Substitutions in a nanobody against an archaeal ferredoxin

The target was a 4Fe-4S ferredoxin from a Candidatus Bathyarchaeota archaeon, or possibly one domain of it: MCPRLLSTAVNSKLLRDKHLLLYSKCIEHEHPEILRRFKEGKTALSVCLTEEHINDIGFKLATILLMAKPKEITILTMDGSPHCIQLHFATRQAKRLTNSKTKINHHVIEKGKVYQIEDTTIRTARHLTEIQQMKDRQQQ

The starting binder was a nanobody of 114 residues: QVQLQESGGGLVQAGGSLRLSCAASGSVSSRDLMGWYRQAPGKQREFVAISGRYGTLYAGSVKGRFTISRDNAKNTVYLQMNSLEPEDTAVYYCNVIKGFDEYWGQGTQVTVSA

The two are predicted to dock like this:
């Protein structure tokens, strides 16, 4: 069982200069084989987005980015979950607010397949008018 | 939804102190993040300090000299700035973060003369 993000010491040497995996906890049961593959070479921390407040997650992420300065963070969630998408938003926000140089990779699971998602797609996901305009242009 | 009013900026000699205040009107809870950023002429806005429910966080350049504090009953965040240096000269902005909504003040000028 991987430790939870909110239960992890912010100054932990286990986090300094490491490649972190942050994942929604439901993946432990839904896709254990995918999770095992993503854990390889990474320090894995779970997030339970139905029980944990997003501001607390955001603050912890900002603290880790500033104090531990991990080399890279990989985000793995379930696509289509309104709670899971918040981890992508919170990590992006924490990086911007701290001016962090940490590399962030975004991945989602949809119907058993893993997709890598660009940072700009995460930003666009909050802008429904942009998405609507893209749909309108493609249907012409 | 949240309006922010900064005060306390001004001109001070190097080595001096200032205390900035930011009063928030509207709905702000103890779980919301309140913080301070600054922007010097010709530079990008940079993080200074954040106060969250579980603690505080400081930029390395100000740690040990600046102290953020928060009065949740008054929805007010403070920045005590000690041992000021000319490099601290900037417009200081407060903010409130409610989930993914970000609210920013208009800024207050801090000028530190040599």

The site was mostly helical. Target F59, A62, T63, L66 and M67 offered a largely hydrophobic surface to binder L33, F47, I50 and L57. The binder's first loop, CDR1, met the polar target residues H53, N55 and D56, while CDR3 reached target F89, Q93 and R96. Residues are numbered sequentially along each chain, without an antibody scheme.

Every structure and binding outcome here was computed rather than measured. Each variant was made from the running best, initially the starting binder, and compared with it.

With D32->K in place in CDR1, the binder was predicted to fall far short of the running best. The aspartate had formed a hydrogen bond with target N55, and the variant could not be placed reliably on the target. Lysine is longer and oppositely charged, and either difference may have mattered.

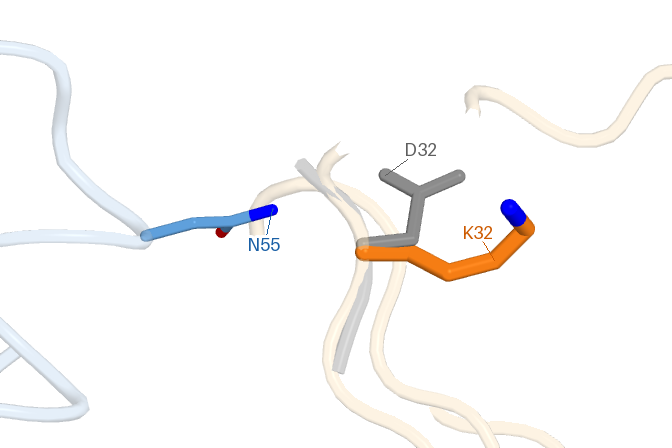
D32->K overlaid on the earlier pose near target N55, with the old side chain gray, the new one orange and the target blue. The close-ups each come from a single predicted structure, whose polar contacts are dashed; the text follows the consensus of the predictions, so the two can differ.

F100->G in CDR3, set against the running best, gave far weaker predicted binding. The phenylalanine had nestled against target I54, Q86, F89 and A90, with a backbone hydrogen bond to target R126. No dependable binding mode remained, probably because glycine removed the ring's packing and loosened the loop.

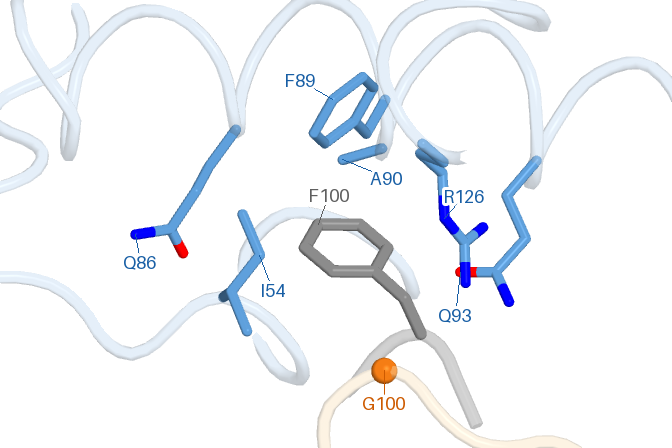
F100->G overlaid on the earlier pose among target I54, Q86, F89, A90, Q93 and R126.

The G52->K variant, altered in CDR2, lost much of its predicted affinity. The glycine had only grazed target F59, yet lysine left the complex poorly defined. A glycine with little contact can still matter by being small, and there may have been no room for a long side chain.

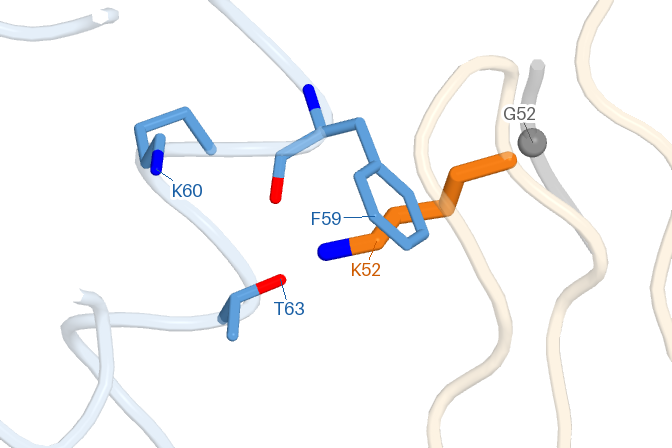
G52->K overlaid on the earlier pose beside target F59, K60 and T63.

Our model suggested that Y58->S in CDR2 with E102->D in CDR3 severely hindered recognition of the target. Binder Y58 had made no consistent contact, whereas E102 had a hydrogen bond to target Q93 and a salt bridge to target R96. The shorter aspartate may not have reached these partners, but with paired substitutions and an uncertain structure, neither could be singled out.

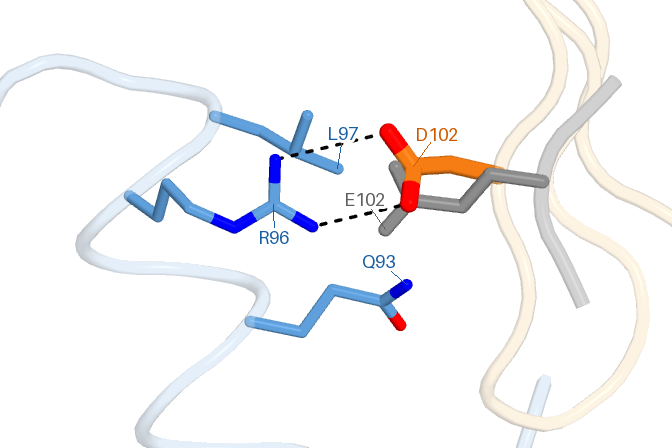
E102->D with target Q93, R96 and L97.

Edited by R31->S in CDR1 and T56->V in CDR2, the binder was expected to bind more strongly, and it became the running best. Serine kept the packing against target H53 and the backbone hydrogen bond to target N55, but gave up the salt bridge to target D56. Binder R53 now paired with that aspartate, while binder D32 lost its hydrogen bond to target N55. Valine, like the threonine before it, only brushed target F59. The exchange of arginines may have helped, though neither substitution was tested alone.

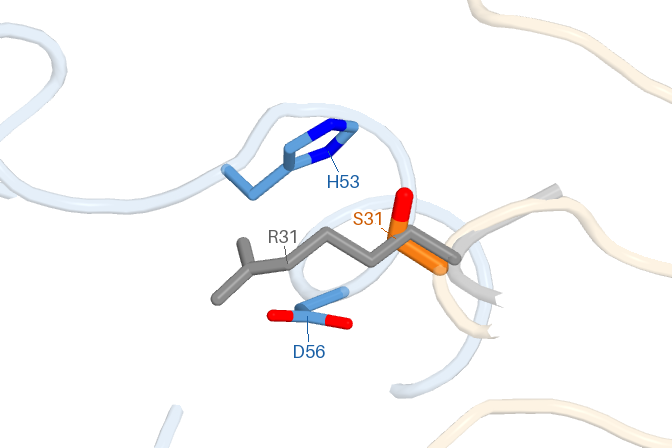
R31->S with target H53 and D56.

With G55->L in place in CDR2, the binder underperformed the running best by a wide margin in the prediction. The glycine had made only slight contact with target F59. Although leucine often suits an aromatic neighbor, no convincing complex emerged, suggesting that the loop needed glycine's small size or backbone freedom.

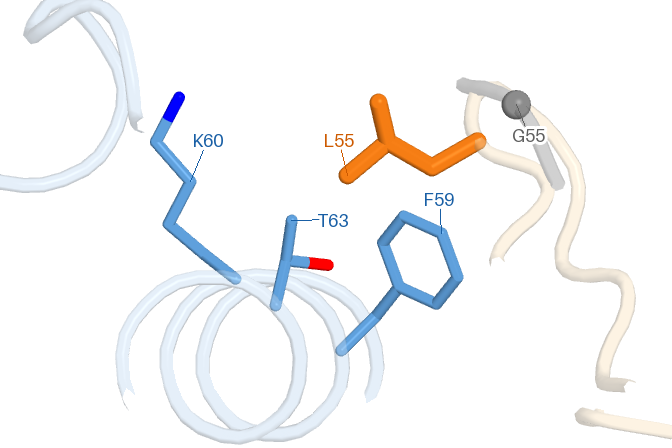
G55->L overlaid on the earlier pose near target F59, K60 and T63.

G55->E, compared with the running best, was also computed to be far weaker, and its position on the target was unresolved. Similar losses with a hydrophobic and a charged side chain pointed to a need for glycine itself.

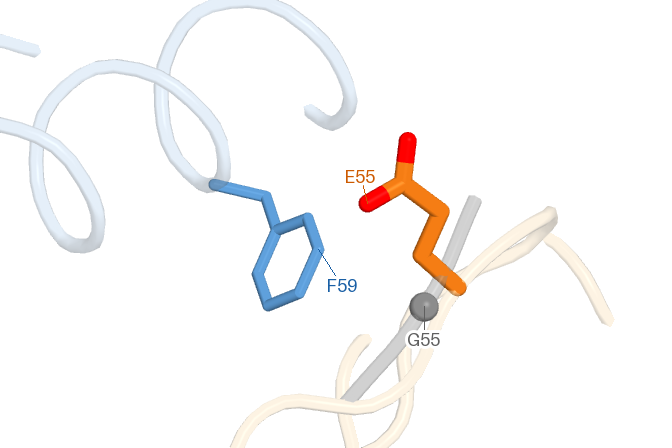
G55->E beside target F59.

The R53->K variant, in CDR2, lost predicted affinity. Arginine's salt bridge to target D56 dwindled to a glancing contact. Lysine kept the positive charge, so the pairing probably depended on arginine's reach and its flat, hydrogen-bonding guanidinium group.

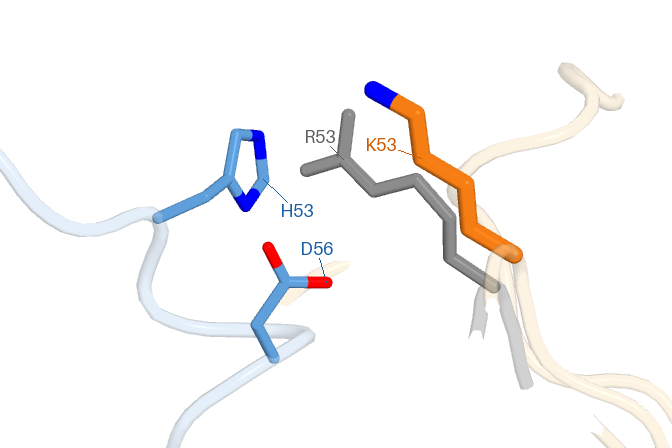
R53->K with target H53 and D56.

Our model suggested that R53->Y hindered recognition as well. Tyrosine only skimmed target D56 and, being neutral, could not form the salt bridge. A ring and a hydroxyl were apparently no replacement for it.

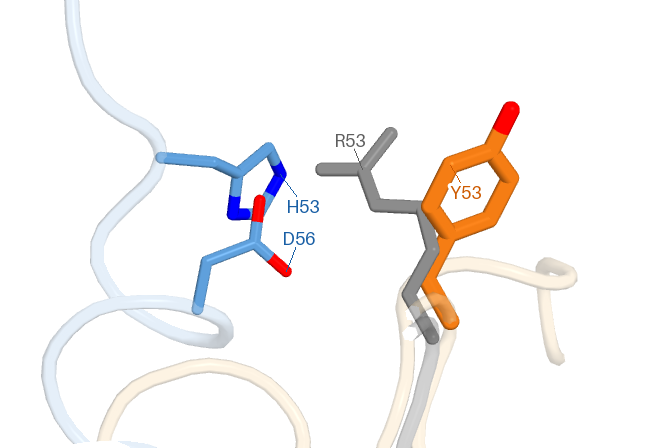
R53->Y with target H53 and D56.

Given S31->L and E102->D together, the binder was expected to bind far less strongly. The serine had contacted target H53 and N55, and the glutamate target Q93 and R96, but the new contacts could not be trusted. E102->D had now appeared in two large losses, which cast suspicion on it without isolating it.

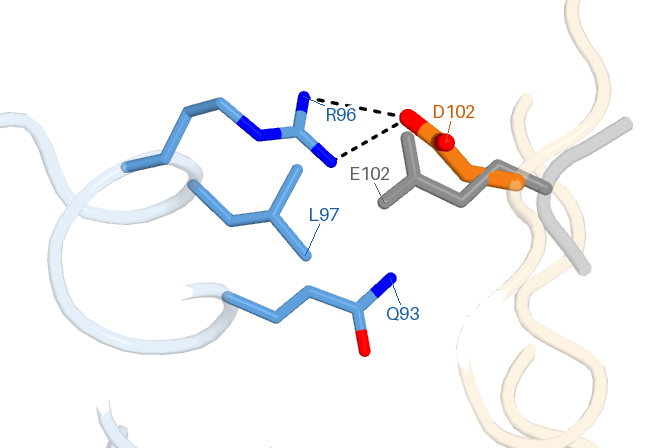
E102->D, from the variant also carrying S31->L, with target Q93, R96 and L97.

With G52->K in place, this time alongside S31 and V56, the binder again fell far below the running best in predicted binding. Glycine's light touch on target F59 gave way to an unsettled complex, so the intervening changes had apparently made no room for lysine.

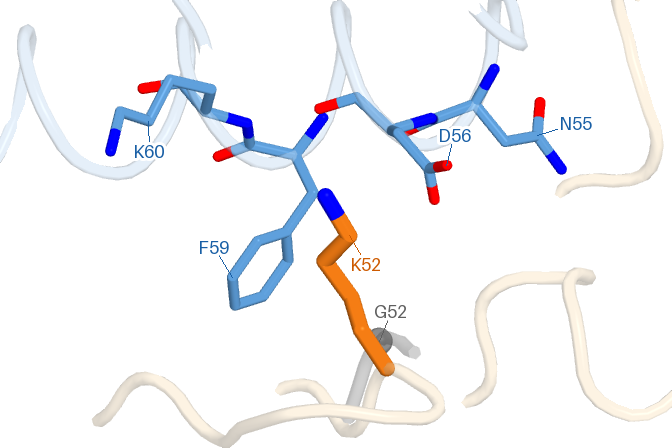
G52->K overlaid on the earlier pose near target N55, D56, F59 and K60.

S31->Y, set against the running best, was predicted to be stronger and was carried forward. Tyrosine still lay against target H53, although the backbone hydrogen bond to target N55 disappeared. Its broad ring may have fitted the histidine well enough to outweigh that loss.

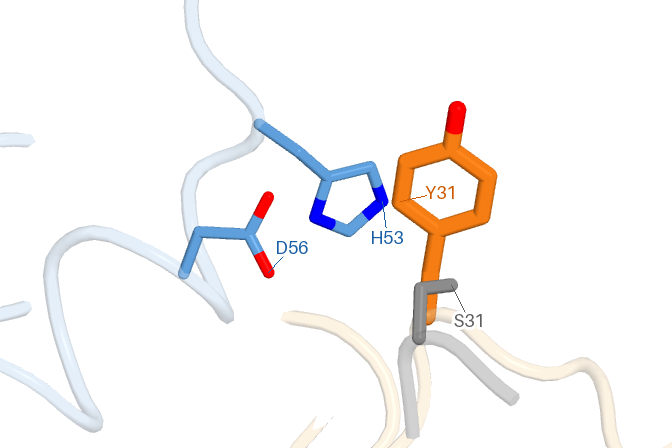
S31->Y with target H53 and D56.

The I97->L variant, in CDR3, kept roughly the same predicted affinity and was not adopted. Both isomers rested against target L97, suggesting that this hydrophobic contact tolerated a change in branching. A new contact between binder Q44 and target N99 brought no evident benefit.

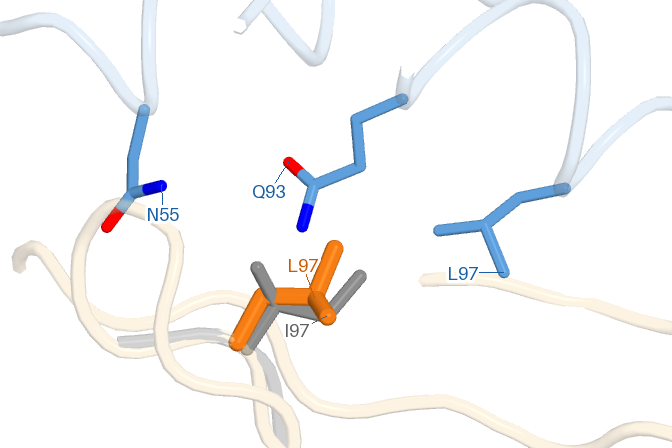
Binder I97->L with target N55, Q93 and L97.

Our model suggested that L33->A in CDR1 greatly hindered recognition. Leucine had pressed against target N55 and F59, and with alanine the binder found no reliable placement. A lone methyl group probably left a gap where the polar and hydrophobic parts of the site met.

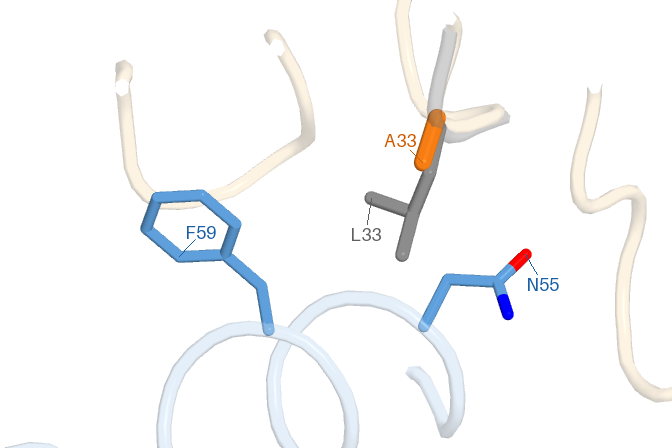
L33->A overlaid on the earlier pose beside target N55 and F59.

Edited by Y54->R in CDR2 and F100->D in CDR3, the binder was expected to bind much more weakly. The tyrosine had leaned on target D56, and the phenylalanine on target I54, Q86, F89 and A90. The new structure was too uncertain to interpret. Burying a charge in place of F100 would be costly, consistent with the earlier sensitivity of that position, but Y54->R may also have contributed.

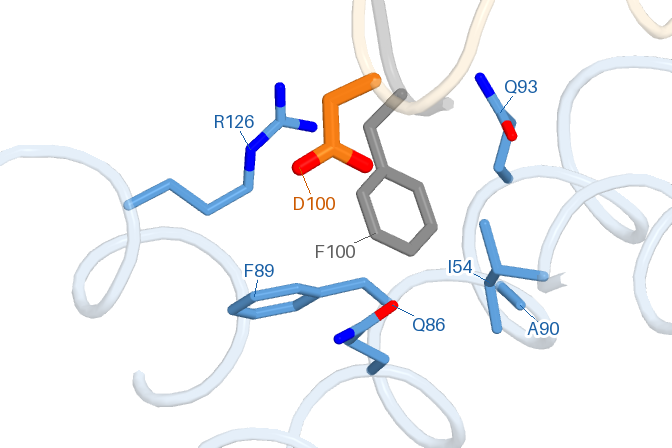
F100->D overlaid on the earlier pose among target I54, Q86, F89, A90, Q93 and R126.

With K98->R in place in CDR3, the binder was predicted to outperform the running best, and replaced it. Both side chains made only marginal contact with target N55, which did not explain the gain. Binder F100, however, acquired a backbone hydrogen bond to target Q93, so arginine may have acted indirectly by adjusting the loop.

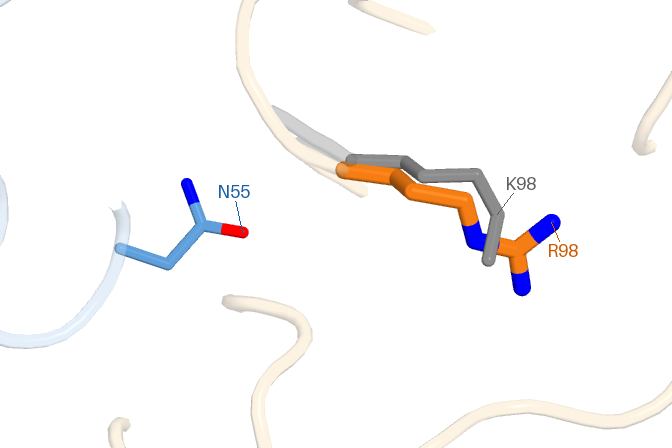
K98->R beside target N55.

The best design overall carried R31->Y (by way of serine), T56->V and K98->R: QVQLQESGGGLVQAGGSLRLSCAASGSVSSYDLMGWYRQAPGKQREFVAISGRYGVLYAGSVKGRFTISRDNAKNTVYLQMNSLEPEDTAVYYCNVIRGFDEYWGQGTQVTVSA

It was predicted to bind far better than the starting nanobody, with moderate confidence in the modelled interface.

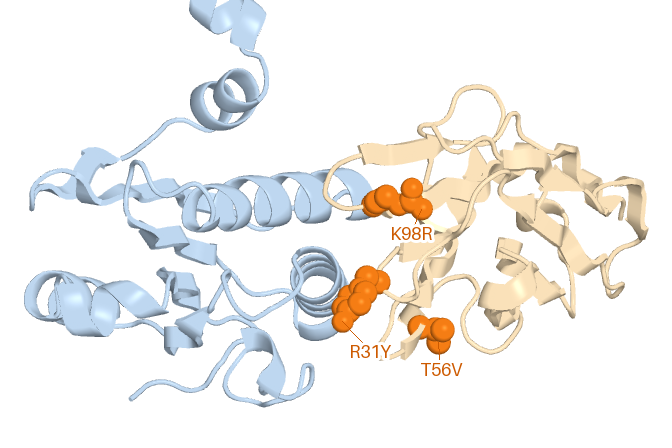
The final complex, with the target pale blue, the binder pale orange and the side chains that differ from the start as orange spheres.

For this target, the predictions favored substantial hydrophobic side chains at binder positions 100 and 33: phenylalanine against target I54, Q86, F89 and A90, and leucine against target N55 and F59. Binder F47, I50 and L57 covered the surface from target F59 to M67, though they were never varied. Target L97 was met by binder Y37 and by either isoleucine or leucine at binder position 97.

Around that packing, they favored binder Y31 against target H53, an arginine at binder position 53 to pair with target D56, and another at 98, perhaps to shape CDR3. Binder E102 seemed worth keeping for target Q93 and R96, although it was only changed in combination. The predictions argued against replacing binder G52 or G55 with large side chains, reversing the charge of D32, trimming L33 or F100, and treating lysine as interchangeable with arginine.